Side-chain replacements in a nanobody designed against FliW

The target is the flagellar assembly factor FliW from Austwickia chelonae, possibly a single domain of it: MTATAERTSATVHMPAGMVGFPESTEFSLVEIESGVYEMLSSQDDELGFVVITPEPYFPDYDPIIDKATAERLEITDPSDAVVLLVVNIGSEEEAPVANLLAPIIVNKATHTATQVVLGDQEWPLRATIPLG

The starting design is a nanobody (VHH) of 117 residues: EVQLVESGGGLVQTGGSLRLSCTASGSISSFLLMGWYRQVPGTQYELVAGIFYDGRTSYEDSVKGRFTISRDNAKNTLYLQMNSLKPEDTGMYYCAGTALNGGGRSWGQGTQVTVSS

Predicted complex (target, then binder):
Amino acid sequence: MTATAERTSATVHMPAGMVGFPESTEFSLVEIESGVYEMLSSQDDELGFVVITPEPYFPDYDPIIDKATAERLEITDPSDAVVLLVVNIGSEEEAPVANLLAPIIVNKATHTATQVVLGDQEWPLRATIPLG
Amino acid sequence: EVQLVESGGGLVQTGGSLRLSCTASGSISSFLLMGWYRQVPGTQYELVAGIFYDGRTSYEDSVKGRFTISRDNAKNTLYLQMNSLKPEDTGMYYCAGTALNGGGRSWGQGTQVTVSS
């Protein structure tokens, strides 16, 4: 299937940057495997993140995106959005964790995204990713 | 902060093999993901092969069965064994790693692979 070859890289525009990196506004999204990506800064070769889609790992994850965020991203229908979660390992010997507290919300049509801190919801900052 | 240096590129005939090496100035256990990326002139970078901190590997479809990523943590070295090479494998190959935390990334200078017909 030739369509999968075109998904090795896509541009993502983050006008507000990432939390902690407000000036990094342009990224390439590089697929590693289904549902697992690298987000690589086009502006800083030393900045990149591993991100995942939540459904294979967190089927009950249901973040509430407020109206202001939806308006900034021009999202009118939930099907217009993709959710990406940053993956980290906190210390040696720990399993990888995903940041469910601060998802990246991507508009599929415009490729514009923002990272939203869901401070009024009880999603974990460090959710253990289920191993197969 | 961790520096990566690639080696092992060169000119090879179709059907041939090369082994790329990527030596780190520090511990490669500090990376959540390390990988080999290639750039064909006039195109964007593509991930060829990746290896996660726990040893799990992933490959682009066009190289599956022909390329093998591996690492030696004691030598702080990442490898790419490239077999059954085709002209479309020609490109600049980069080693890169994404840090365990904090969004840090290390990126090498690249090594040229050229596959002639």

The model cannot place this nanobody on FliW with any certainty, so it begins without dependable contacts. All structures and outcomes here are computed predictions, and none has been measured. Residues are numbered sequentially along each chain, not by an antibody scheme. Every replacement is in the nanobody, and each mutant is compared with the parent sequence, meaning the best design so far.

Mutant 1. Gly104→Arg puts a long, positive side chain in CDR3, at a position with no established contacts. Predicted binding is essentially unchanged, and the parent sequence stays. The arginine only grazes target Glu46 and Gly48, which suggests that placing a charge near an acidic residue achieves little unless the two actually pair.

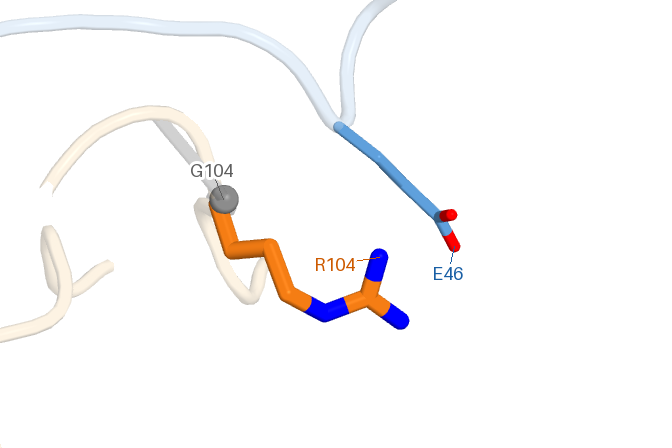
Gly104→Arg is shown with target Glu46, with the old side chain in gray, the new one in orange and the target in blue. In every panel, a dashed line is a polar contact in that particular model; the description keeps to bonds found in a majority of the models.

Mutant 2. Phe52→Arg/Arg56→Lys/Gly104→Leu alters two CDR2 residues and one in CDR3, none with a defined partner yet. By the model, this mutant is less likely to bind, and it is dropped. It still has no settled position on FliW, so contacts cannot explain the decline.

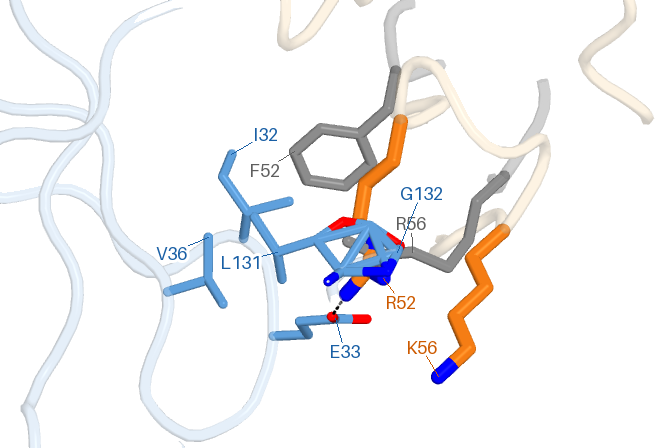
Phe52→Arg and Arg56→Lys are shown with target Ile32, Glu33, Val36, Leu131 and Gly132.

Mutant 3. Phe52→Trp enlarges an aromatic CDR2 residue whose contacts are so far undefined. The replacement is predicted to boost binding greatly, and it enters the parent sequence. The nanobody now takes a definite position, with Trp52 against target Ile32, Val36 and Val50. These strand residues form a hydrophobic patch, and the broad indole probably covers it well enough to anchor the complex where the smaller phenyl ring does not.

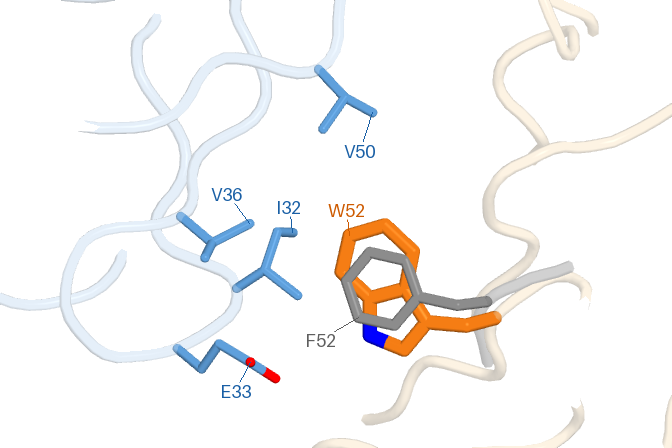
Phe52→Trp is shown with target Ile32, Glu33, Val36 and Val50.

Mutant 4. Arg105→Ile changes a CDR3 residue that forms a salt bridge with target Glu38, lies against target Leu40, Glu46 and Leu47, and shares a backbone hydrogen bond with that Glu46. The change is computed to be unfavorable, so arginine stays. Isoleucine keeps the backbone bond and touches target Glu46, Leu47 and Gly48, while binder Trp107 picks up target Leu40. However, the salt bridge is gone, and binder Thr98 leaves target Phe49. Nonpolar contact apparently cannot substitute for arginine's reach and charge.

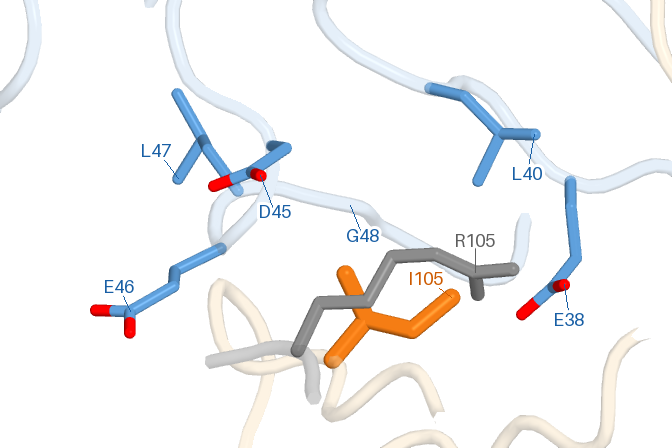
Arg105→Ile is shown with target Glu38, Leu40 and Asp45 through Gly48.

Mutant 5. Leu33→His/Asp54→Asn/Ser58→Thr spans CDR1 and CDR2. Beforehand, Leu33 rests on target Ile32 and Glu38, Asp54 has no consistent partner, and Ser58 hydrogen-bonds to target Glu33. The mutant is more likely to bind, by the model, and all three replacements carry forward. His33 retains only target Ile32, and Thr58 just brushes target Ile32 and Glu33, but Asn54 now meets the target's last residue, Gly132, and hydrogen-bonds to its backbone. Binder Trp52 gains a hydrogen bond to target Glu33 and contact with target Leu131, and binder Arg56 settles against Gly132. Exchanging a negative charge for an amide donor may let CDR2 approach the end of the target chain, although no single replacement can be credited.

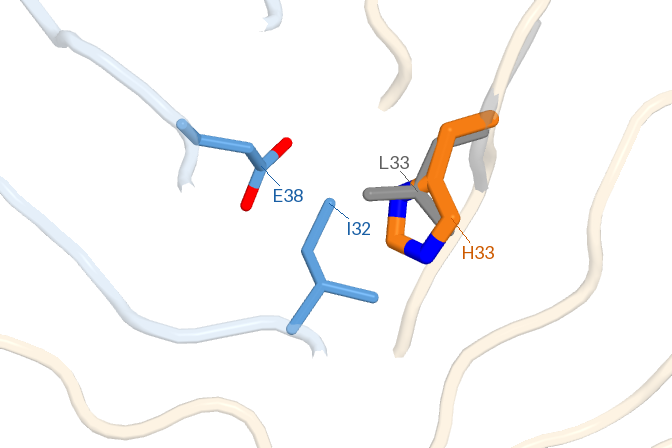
Leu33→His is shown with target Ile32 and Glu38.

Mutant 6. Arg56→Tyr replaces a CDR2 residue that makes a salt bridge with target Glu33 and leans on target Gly132. This is predicted to diminish binding severely, and the parent sequence is retained. The model can no longer place the nanobody reliably. A neutral, rigid ring cannot reproduce the charge pair, so that pair is probably an important support for CDR2.

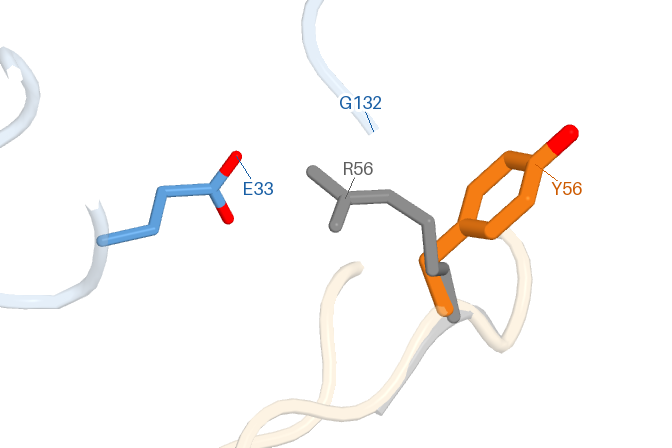
Arg56→Tyr is laid onto the pose of the parent sequence, with target Glu33 and Gly132.

Mutant 7. Leu100→Lys changes a CDR3 residue that touches target Ile89 and shares a backbone hydrogen bond with it. The replacement is computed to be favorable and joins the parent sequence. Lysine preserves both interactions, and binder Leu32 now reaches target Ile89 too. Its methylene chain can plausibly do leucine's packing while its charged tip suits the solvent and an acidic target. No new salt bridge appears, however, so the contacts explain the gain only partly.

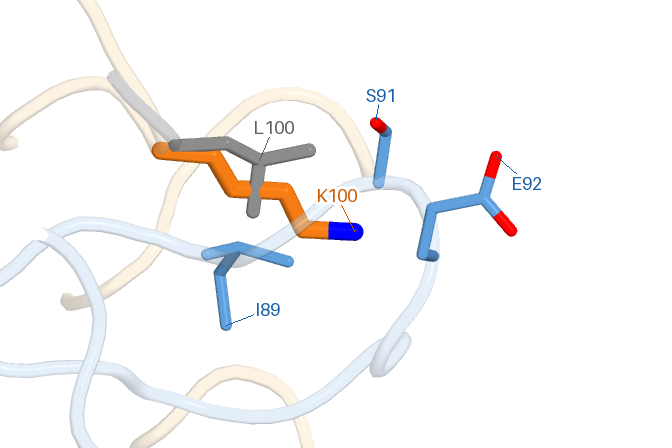
Leu100→Lys is shown with target Ile89, Ser91 and Glu92.

Mutant 8. Asn54→Leu puts a similarly sized hydrocarbon in place of the amide that touches target Gly132 and hydrogen-bonds to its backbone. The model rates this mutant less likely to bind, and asparagine remains. Leucine still touches Gly132, and binder residues 54 and 56 both make backbone-to-backbone bonds with it, but binder Arg56 no longer rests against it. The likely cost is the side-chain hydrogen bond, which leucine cannot supply.

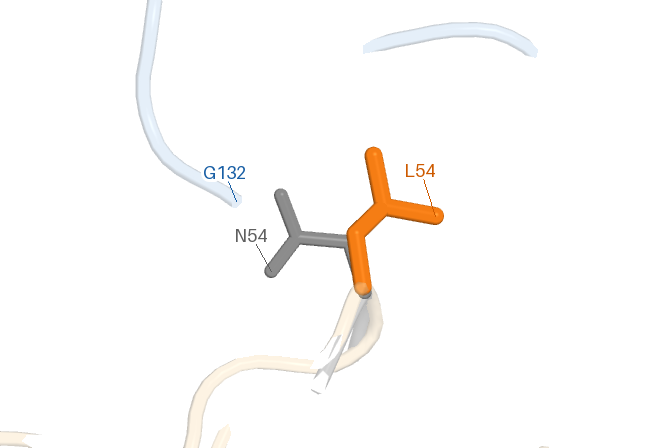
Asn54→Leu is shown with target Gly132.

Mutant 9. Leu32→Asn introduces a polar group in CDR1, where leucine contacts target Val50 and Ile89. It is computed to be strongly unfavorable and is discarded. Asparagine keeps only Ile89. Binder Trp52 and Thr98 also lose target Val50, and Thr98 loses target Phe49, although binder Trp107 gains a hydrogen bond to the backbone of target Asp45. Leucine seems to complete a hydrophobic cluster shared by all three CDRs, where an amide would shed water without finding a polar partner.

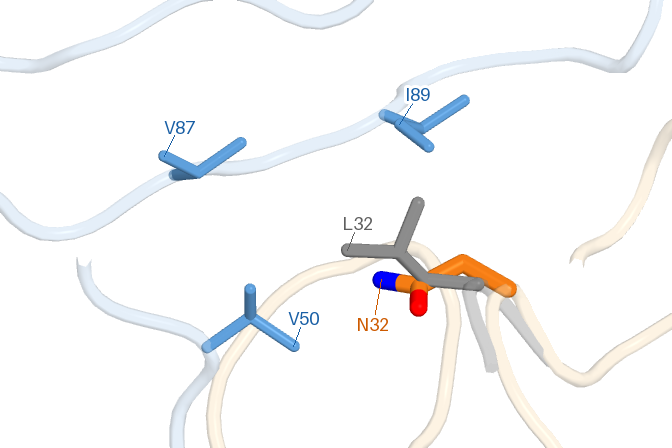
Leu32→Asn is shown with target Val50, Val87 and Ile89.

Mutant 10. Tyr53→Val/Lys100→Met/Gly103→Val alters CDR2 and CDR3. Tyr53 lies on target Ile89 and Pro96, Lys100 holds that Ile89 through packing and a backbone bond, and Gly103 pairs its backbone with target Gly48. Together the replacements are predicted to diminish binding sharply, and none is kept. Val53 touches target Glu92 instead, while Met100 keeps lysine's contacts and adds target Ser91 and Glu92. Val103 meets target Phe21 and Phe49 but loses the backbone bond. Binder Arg56 and Thr98 lose packing on target Gly132 and Phe49, respectively, and binder Asn101 loses its bond to target Ile89. Removing the ring or crowding the glycine site could each be responsible.

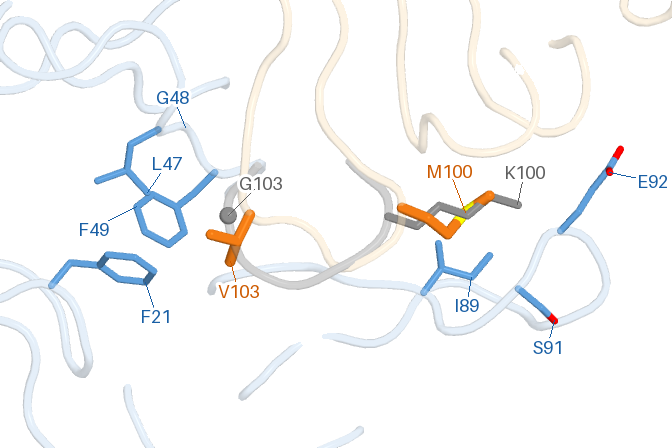
Lys100→Met and Gly103→Val are shown with target Phe21, Leu47 through Phe49, Ile89, Ser91 and Glu92.

Mutant 11. Asn54→Tyr/Gly104→Asp/Arg105→Ser changes the amide bonded to target Gly132, a glycine that skims target Glu46 and Gly48, and the arginine paired with target Glu38. By the model, the result is far less likely to bind, so the parent sequence stands. No dependable arrangement of the complex emerges. Removing a positive charge and adding a negative one beside an acidic surface is a plausible cause, though the bulky tyrosine may contribute.

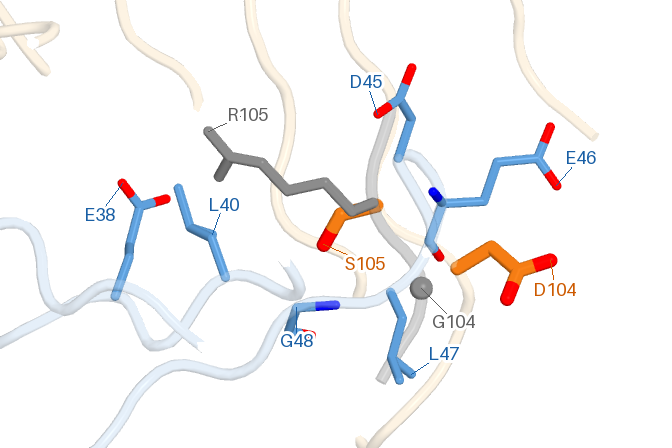
Arg105→Ser and Gly104→Asp are laid onto the pose of the parent sequence, with target Glu38, Leu40 and Asp45 through Gly48.

Mutant 12. His33→Arg/Trp52→Met/Thr98→Trp changes one residue in each CDR. His33 touches target Ile32, while Trp52 covers the hydrophobic patch, reaches target Leu131 and Gly132, and hydrogen-bonds to target Glu33. Thr98 bonds to target Glu38 and sits against target Phe49 and Val50. The combination is computed to be highly unfavorable and is set aside. The nanobody's placement becomes uncertain. Methionine lacks the indole's flat face and donor, and the other two replacements add bulk that may not fit, but their effects cannot be separated.

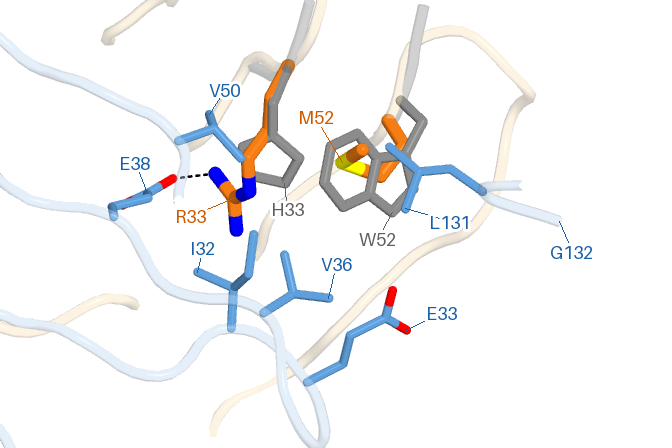
Trp52→Met and His33→Arg are shown with target Ile32, Glu33, Val36, Glu38, Val50, Leu131 and Gly132.

Mutant 13. Gly104→Met adds a flexible, nonpolar side chain where glycine makes only glancing contact with target Glu46 and Gly48. The replacement is predicted to diminish binding, and glycine stays. Methionine engages those residues no more closely, and binder Asn101 loses its hydrogen bond to the backbone of target Ile89. CDR3 may shift without gaining anything in return. Arginine here is neutral in the starting design, so glycine is not necessarily the only option.

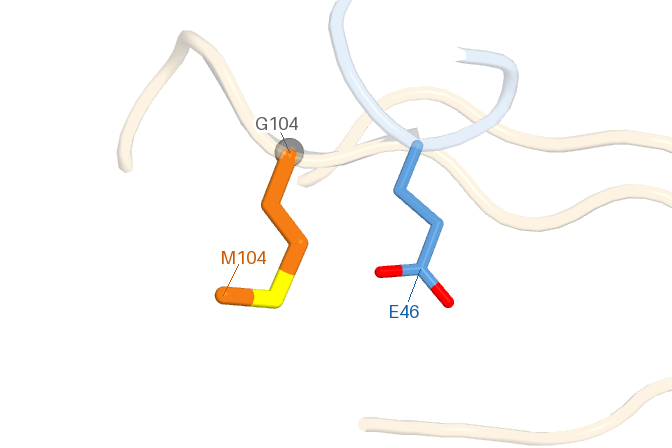
Gly104→Met is shown with target Glu46.

Mutant 14. Asn101→Thr shortens the CDR3 side chain that hydrogen-bonds to the backbone of target Ile89. The mutant is about as likely to bind as before, by the model, and is not adopted. Threonine loses the bond and only brushes target Asn88 and Ile89, while binder Glu1 gains contact with target Glu46. The bond therefore looks dispensable, and its loss alone probably does not explain mutant 13.

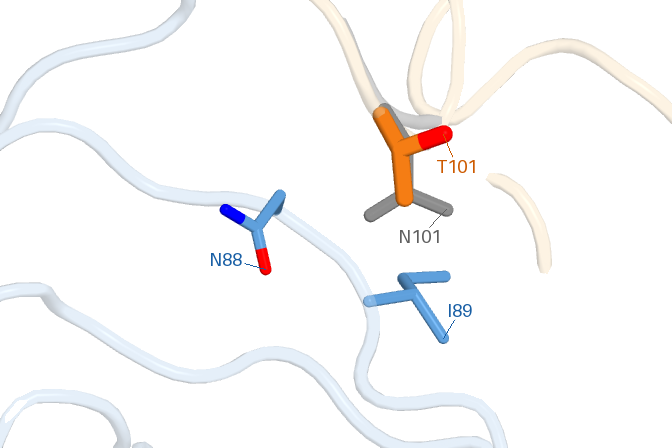
Asn101→Thr is shown with target Asn88 and Ile89.

Mutant 15. Trp52→Ile/Lys100→Ile/Arg105→Trp replaces the indole on the target's hydrophobic patch, the lysine on target Ile89 and the arginine paired with target Glu38. This set is predicted to diminish binding greatly and is not carried forward. The model finds no reliable way to seat the nanobody. Losing both the aromatic anchor and a salt bridge is a likely reason, consistent with mutants 3 and 4, although each replacement's share is unknown.

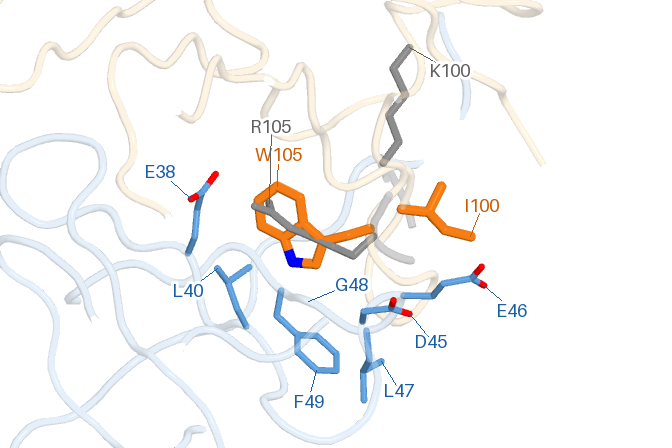
Arg105→Trp and Lys100→Ile are shown with target Glu38, Leu40 and Asp45 through Phe49.

The best design overall is mutant 7, which carries Leu33→His/Phe52→Trp/Asp54→Asn/Ser58→Thr/Leu100→Lys. The model places it confidently and rates it far more likely to bind than the starting design. Its sequence is: EVQLVESGGGLVQTGGSLRLSCTASGSISSFLHMGWYRQVPGTQYELVAGIWYNGRTTYEDSVKGRFTISRDNAKNTLYLQMNSLKPEDTGMYYCAGTAKNGGGRSWGQGTQVTVSS

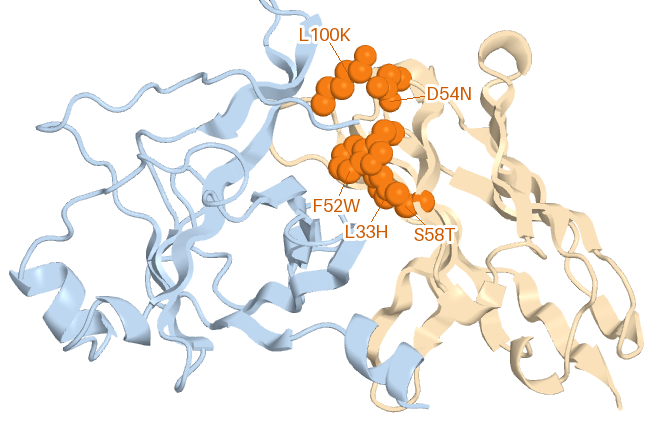
The whole final complex is shown with the target in pale blue, the binder in pale orange and the side chains that differ from the start as orange spheres.

Against FliW, the predictions favor a hydrophobic center built from tryptophan at binder position 52, covering target Ile32, Val36 and Val50, and leucine at binder position 32, spanning target Val50 and Ile89. Around it they favor long, positive side chains, with binder Arg56 paired to target Glu33 and binder Arg105 to target Glu38. They also prefer asparagine to leucine at binder position 54, where it bonds to target Gly132, and lysine to leucine at binder position 100.

Further modelled support comes from backbone bonds joining binder Lys100 and Gly103 to target Ile89 and Gly48, from binder Tyr53 on target Ile89 and Pro96, and from binder Thr98 and framework Tyr37 bonding to target Glu38, though none of these interactions is tested alone. The predictions argue against a smaller side chain at binder position 52, a polar one at 32, and uncharged ones at 56 or 105. They also suggest caution with added bulk at 98, 103 and 104, with the evidence for the first two coming only from combined replacements.